# Mutating a nanobody against LYR motif-containing protein 2

The target is LYR motif-containing protein 2 from Elasmobranchii: MAAGRFPAGVLSFKQFMHRQKVLSLYRKILKVIDEIPNEGDKQYLKNWARQEFKQNKNATDEDAVRMMFTHGNLQLKELENMLRLAK

The starting nanobody, numbered sequentially rather than by an antibody scheme: QVQLAETGGGLVQPGGARTLSCAASESISRMLYMGWYRQAPGKPRELVAEIPILGFTAYGDSLKGRFTISRDNAANTVNLQMNNLAPEDTALYYCNAKRILGGGSYEYWGQGTQVTVSS

Co-folded model of the target and the binder:
């Protein structure tokens, strides 16, 4: 008997937990972007961040999700540093 | 003032490749974003590619995936790799950057480097 295959796109529990980490990171990035004084600059970065999140929130490849999380944290630290130096 | 200097332009044959480089007088890590624009005679300036402070990977695949923008922190440059060049890519290519300082937002432009694709 062939056991039913999981439907395409169904996330494992581990993939679901990685997705939640990505969402948490996205929220942190948006919060830091809100510190930018110029509204045009703020919206520019928010649009970029939203597009990155959209591309990755339903990702099923664990390695891709892990890389995105690692790079996203690096990007967050760089944004925080840039804003600190801009004062 | 941030000064931006483009290099790498010149004459190239159709189908060829070229890398443009933009050197900045201050650390590129201080820029909100950096990018490349181009302007052909009689046409408006158009965005080619840009890389925000949040984007460390080469992205900004503009112009149908032929161009890739990247950041080189060691050289303090932002680079534009152009592949499969065609005569319509002939233009003056400008580097730009935006910086936030003291609550203000400042935009800087280079003088441009000419890329000419012979037909």
């Amino acid at each position: 008997m062939a056991a039913g295959r999981f439907p395409a796109g169904v996330l494992s529990f581990k993939q679901f937990m990685h997705r939640q980490k990505v969402l948490s990171l996205y929220r942190k990035i948006l919060k830091v972007i809100d510190e930018i004084p110029n509204e045009g600059d703020k919206q520019y970065l928010k649009n970029w961040a939203r597009q990155e999140f959209k591309q990755n929130k339903n990702a099923t490849d664990e390695d891709a999700v892990r890389m995105m999380f690692t790079h996203g944290n690096l990007q967050l630290k760089e944004l925080e540093n840039m804003l600190r130096l801009a004062k | 003032q941030v000064q931006l200097a483009e290099t790498g332009g010149g004459l190239v044959q159709p189908g060829g490749a070229r890398t443009l480089s933009c050197a900045a007088s201050e650390s590129i890590s201080r820029m909100l974003y950096m990018g490349w624009y181009r302007q052909a005679p009689g046409k408006p300036r158009e965005l080619v590619a840009e890389i925000p402070i949040l984007g460390f990977t080469a992205y900004g695949d503009s112009l149908k995936g032929r161009f890739t923008i990247s950041r080189d922190n060691a050289a303090n440059t932002v680079n534009l790799q152009m592949n499969n060049l065609a005569p319509e890519d002939t233009a003056l290519y400008y580097c730009n950057a935006k910086r936030i300082l003291g609550g203000g937002s400042y935009e800087y432009w280079g003088q441009g480097t000419q890329v000419t694709v012979s037909s």

All structures and binding changes here are computational predictions, not experimental observations.

## L54R, F56R and L101F

With L54R, F56R and L101F, predicted binding is reduced, and no reliable pose emerges. In the starting template, CDR2's Leu54 sits against target Leu45, Gln75 and Leu79, while Phe56 and Leu101 only graze the target. Arginine probably suits that largely nonpolar site poorly, but the mutations cannot be judged separately.

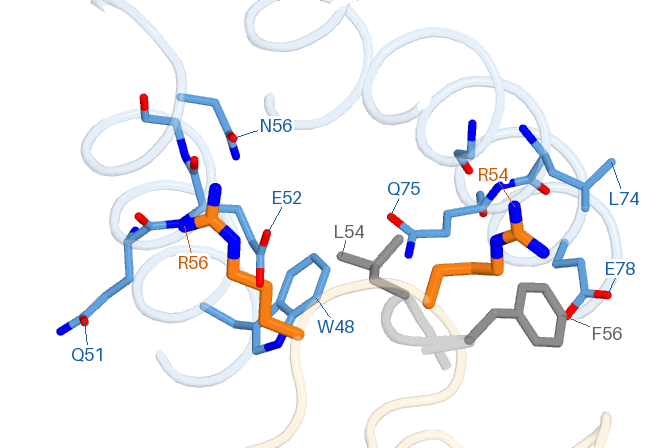
L54R and F56R laid onto the template's pose near target Trp48, Glu52 and Gln75, with old side chains gray, new ones orange and target residues blue. In every panel, a dashed line is a polar contact in that particular model; the text counts only contacts that most of the models share.

## L101R

L101R alone ranks worse. This CDR3 residue only brushes target Ala86 as either leucine or arginine, and binder Arg30 gains contact with target Leu85. The contacts do not explain the drop.

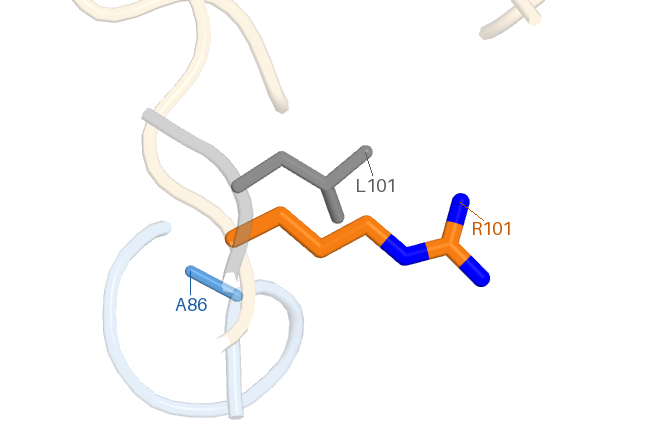
L101R beside target Ala86.

## L32I, Y33N and I53F

The calculation strongly disfavors L32I, Y33N and I53F together, leaving the pose uncertain. All replace interface residues: Leu32 lies against target Asp41 and Leu45, Tyr33 against Tyr44, and Ile53 against Glu78, Leu79 and Met82. Changing branching, length and bulk at once may spoil the fit.

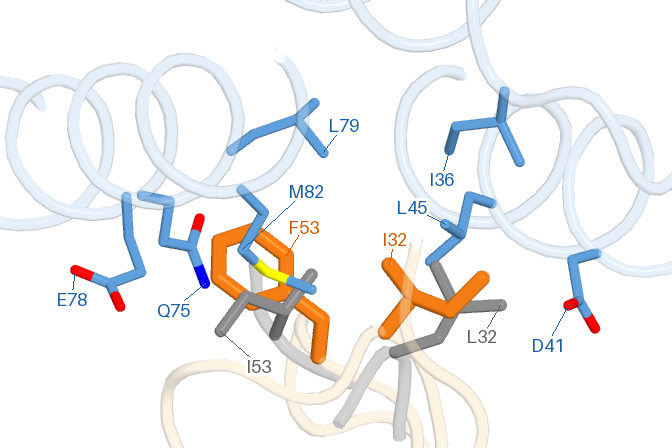
I53F and L32I with target Asp41, Leu45, Leu79 and Met82.

## I28V, R30S and Y33R

Predicted binding is improved by I28V, R30S and Y33R, all in CDR1. Position 28 has no stable target contact either way. Ser30 settles against target Leu85, which Arg30 only skimmed, and Arg33 takes over the tyrosine's contact with target Tyr44. Elsewhere, binder Phe56 closes on target Gln75, and binder Asn73 hydrogen-bonds to Glu78.

A smaller residue at 30 may let the loop sit closer, though no mutation is isolated. This design becomes the template.

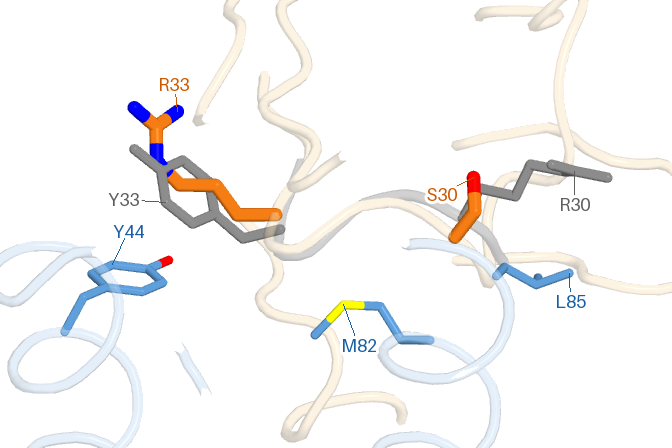
R30S and Y33R with target Tyr44, Met82 and Leu85.

## F56G

F56G ranks better and is carried forward. The CDR2 phenylalanine rested on target His71 and Gln75, whereas glycine only lightly touches Trp48 and Glu52. Binder Leu54 also loses its backbone hydrogen bond to Gln75. The contacts alone do not account for the gain, but removing the ring may give the loop room to settle.

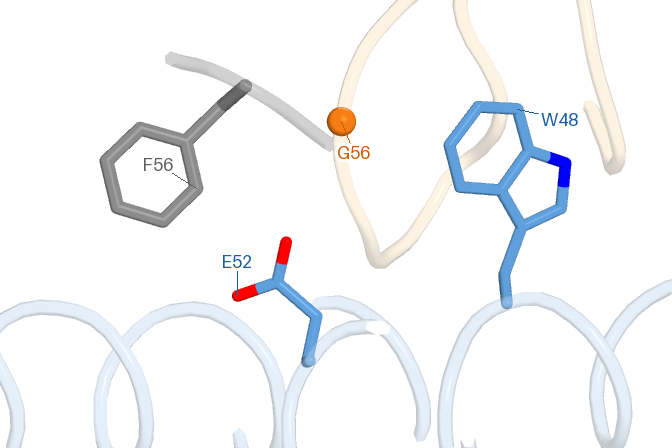
F56G near target Trp48 and Glu52, with the old binder laid onto the new pose.

## E50D, G55Q and L101P

E50D, G55Q and L101P greatly reduce predicted binding, and the complex cannot be modelled reliably. In the template, Glu50 hydrogen-bonds to target Tyr44, the Gly55 backbone bonds to Gln75, and Leu101 contacts Ala86. Aspartate may be too short to reach, while replacing glycine or adding proline could distort a loop.

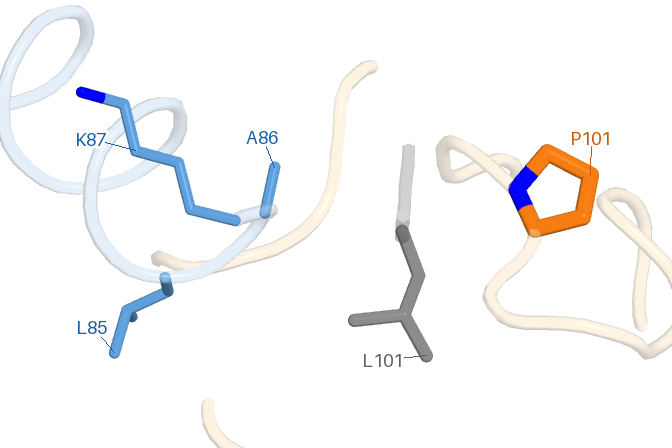
L101P laid onto the template's pose beside target Leu85, Ala86 and Lys87.

## S30P

S30P ranks far worse, with no dependable pose. Ser30 lay against target Leu85. Proline removes the hydroxyl and backbone NH and restricts the backbone, so it plausibly forces CDR1 out of shape.

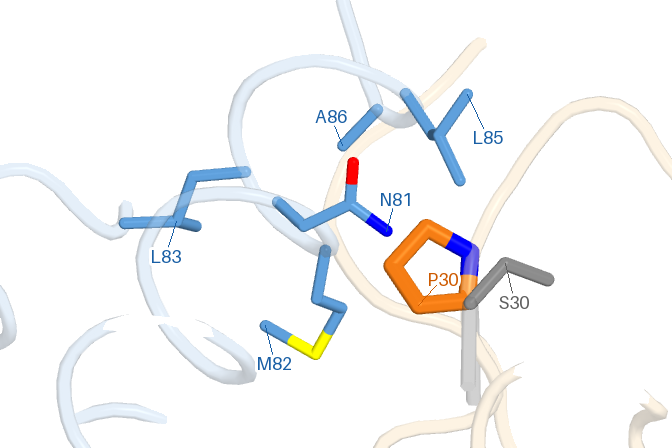
S30P laid onto the template's pose near target Asn81, Met82 and Leu85.

## M31L

The calculation disfavors M31L. Both side chains make only marginal contact with target Met82. The cost may lie in how the branched leucine fits within CDR1, since the contacts offer no explanation.

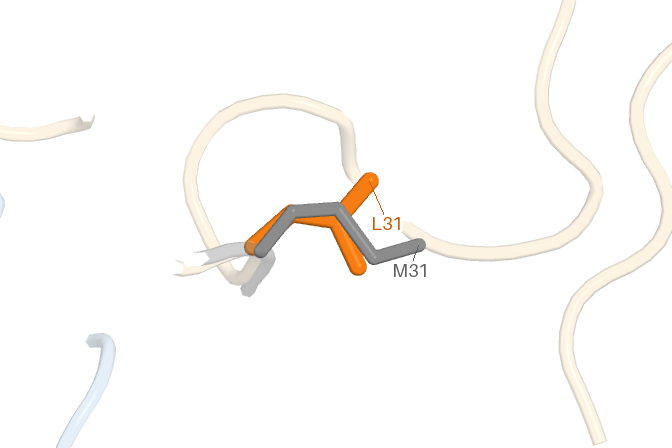
M31L, with no target residue close enough to be drawn.

## L32F, P52I and S105N

Predicted binding is sharply reduced with L32F, P52I and S105N. Phe32 keeps leucine's contacts with target Asp41, Leu45 and Met82 but loses Tyr44. Ile52 adds Leu45 to proline's Tyr44 and Trp48. Asn105 gives up serine's hydrogen bond to Asp41 and its close fit against Asn38.

Binder Leu54 regains its bond to target Gln75 and Ile100 reaches Pro37, but Ser30 loses its packing against Leu85, as do Arg33 and Glu50 against Tyr44. The bulkier residues may be shifting the interface.

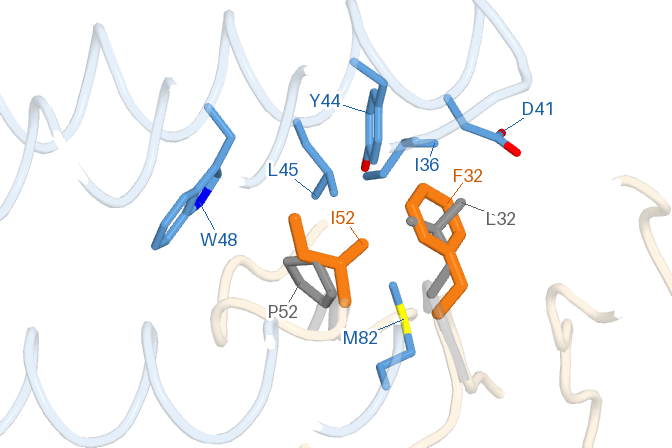
L32F and P52I among target Asp41, Tyr44, Leu45, Trp48 and Met82.

## R33S

R33S on its own ranks far worse. Serine still touches target Tyr44, but binder Lys98 loses its salt bridge to target Asp41, and Leu54 trades packing against Gln75 for a backbone hydrogen bond. That salt bridge is present with tyrosine or arginine at 33, suggesting that a large side chain here supports the surrounding interface.

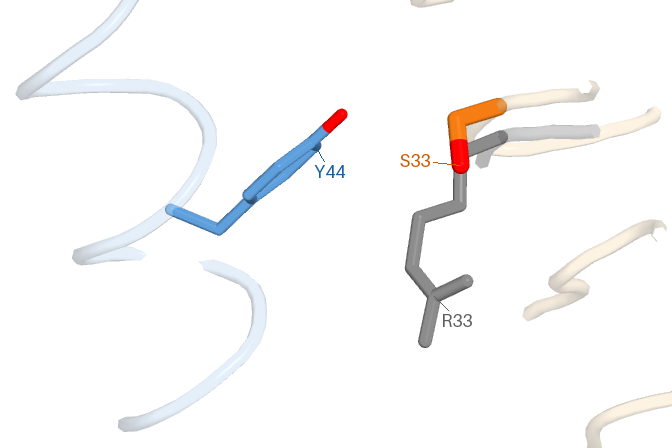
R33S next to target Tyr44.

## E50Y

E50Y is strongly disfavored and yields no trustworthy pose. Glu50 lay against target Tyr44 and accepted a hydrogen bond from it. A rigid, neutral ring probably cannot reproduce the carboxylate's geometry and may crowd the site.

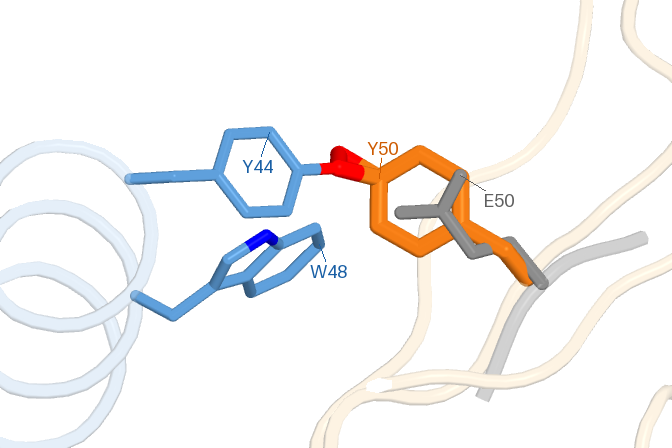
E50Y near target Tyr44 and Trp48.

## S30N, I53L and G55D

The design with S30N, I53L and G55D ranks much worse. Asn30 only grazes target Met82 and Leu85, loosening serine's contact. Leu53 keeps Glu78 and Met82 but exchanges Leu45 for Leu79. Asp55 loses glycine's backbone bond to Gln75 and puts a negative charge near target Glu52. Repulsion is a plausible contributor, though it is not tested alone.

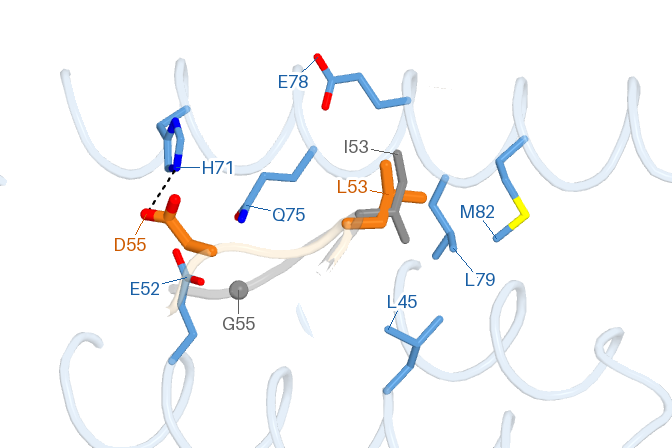
I53L and G55D with target Leu45, Glu52, Gln75, Leu79 and Met82.

## S29L, A58M and S105N

S29L, A58M and S105N bring a large reduction in predicted binding and an unresolved pose. Ser29 skirted target Glu78, Asn81 and Met82, Ala58 sat against Trp48, and Ser105 hydrogen-bonded to Asp41. Each mutation enlarges a small residue, so crowding is a reasonable guess.

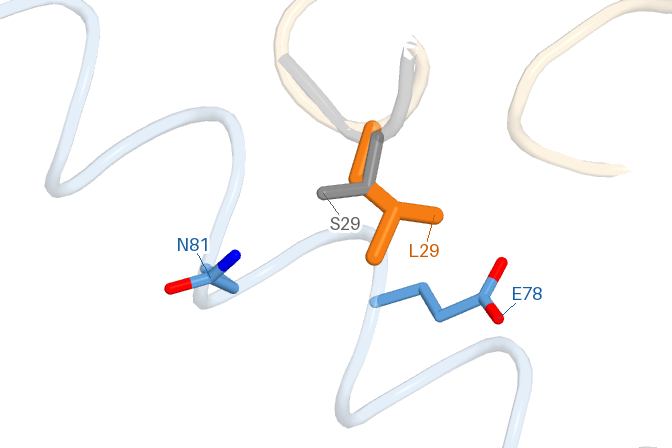
S29L laid onto the template's pose near target Glu78 and Asn81.

## P52I, G55R and S105Q

P52I, G55R and S105Q rank far worse, without a credible pose. They replace the residues meeting target Tyr44 and Trp48, Gln75, and Asn38 and Asp41, respectively. Glutamine, aspartate and arginine at 55 all appear in disfavored designs, hinting that glycine's size or flexibility matters beyond charge, although other mutations always accompany them.

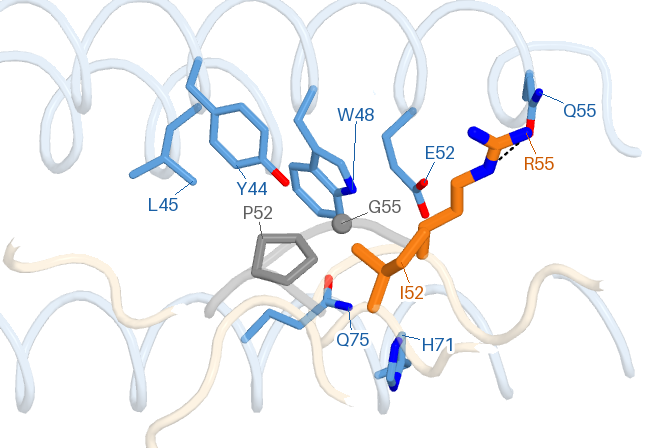
G55R and P52I with target Tyr44, Trp48, Glu52 and Gln75.

## L101F

Predicted binding is reduced by L101F alone. Phenylalanine rests against target Ala86 just as leucine did. The larger ring finds no new partner, and the contacts leave the loss unexplained.

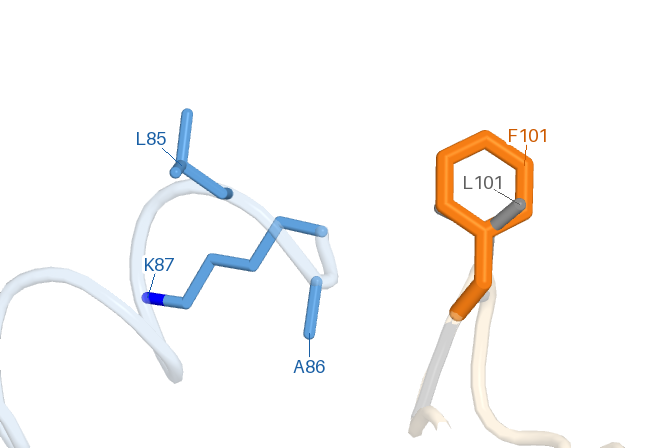
L101F beside target Leu85, Ala86 and Lys87.

## P52N, T57I and L101R

The calculation favors P52N, T57I and L101R, and all are kept. Asn52 gives up proline's contact with target Trp48 but hydrogen-bonds to Tyr44 and nestles against Tyr44 and Leu45. Position 57 still only brushes Trp48, and Arg101 touches Leu85 and Ala86 lightly, where leucine sat firmly against Ala86.

Binder Leu54 recovers its backbone bond to target Gln75 and Ile100 gains Pro37, while Leu32 and Glu50 lose packing against Tyr44. Asn52's hydrogen bond is an attractive explanation, especially as L101R alone ranks worse on the starting template, but no design isolates it.

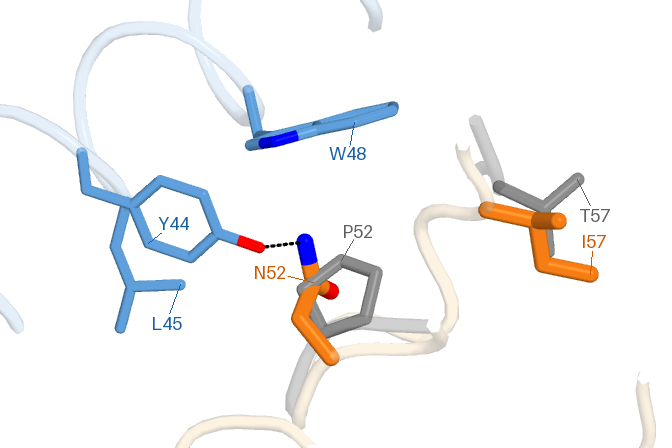
P52N and T57I with target Tyr44, Leu45 and Trp48.

## The resulting nanobody and what the predictions favor

The best design carries I28V, R30S, Y33R, P52N, F56G, T57I and L101R. It ranks far better than the start, and its interface is predicted with confidence.

Its sequence: QVQLAETGGGLVQPGGARTLSCAASESVSSMLRMGWYRQAPGKPRELVAEINILGGIAYGDSLKGRFTISRDNAANTVNLQMNNLAPEDTALYYCNAKRIRGGGSYEYWGQGTQVTVSS

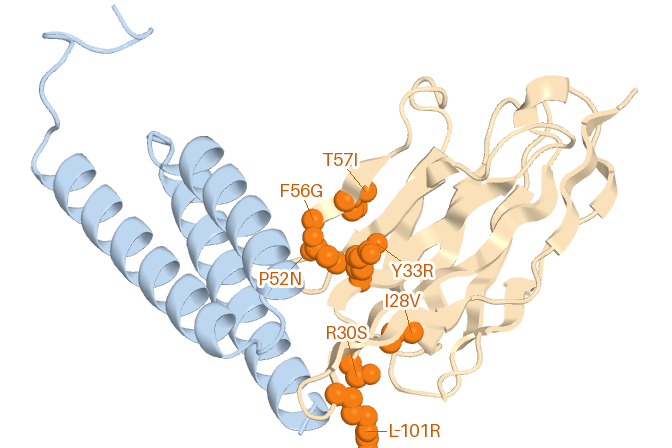
The final complex, with the target pale blue, the binder pale orange and side chains that differ from the start as orange spheres.

The predictions favor aliphatic side chains over the target's nonpolar helical surface: Leu32 and Ile53 against Leu45 and Met82, and Leu54 against Leu45 and Ala49, with its backbone bonding to Gln75. Target Tyr44 is best met by hydrogen bonds from Glu50 and Asn52, with a large residue such as arginine at 33.

From CDR3, the favored arrangement pairs target Asp41 with Lys98's positive charge and Ser105's hydroxyl. Ile100 covers target Ile36, Pro37 and Ala86, and Gly102 bonds backbone to backbone with Ala86. Small residues are favored at binder positions 30, 55 and 56, though the evidence is direct only for glycine over phenylalanine at 56.

The calculation disfavors proline at 30, leucine at 31, serine at 33, tyrosine at 50 and phenylalanine at 101, each tested alone. On the weaker evidence of combined mutations, it also argues against arginine at 54, enlarging Gly55 or Ser105, and placing a negative charge beside target Glu52.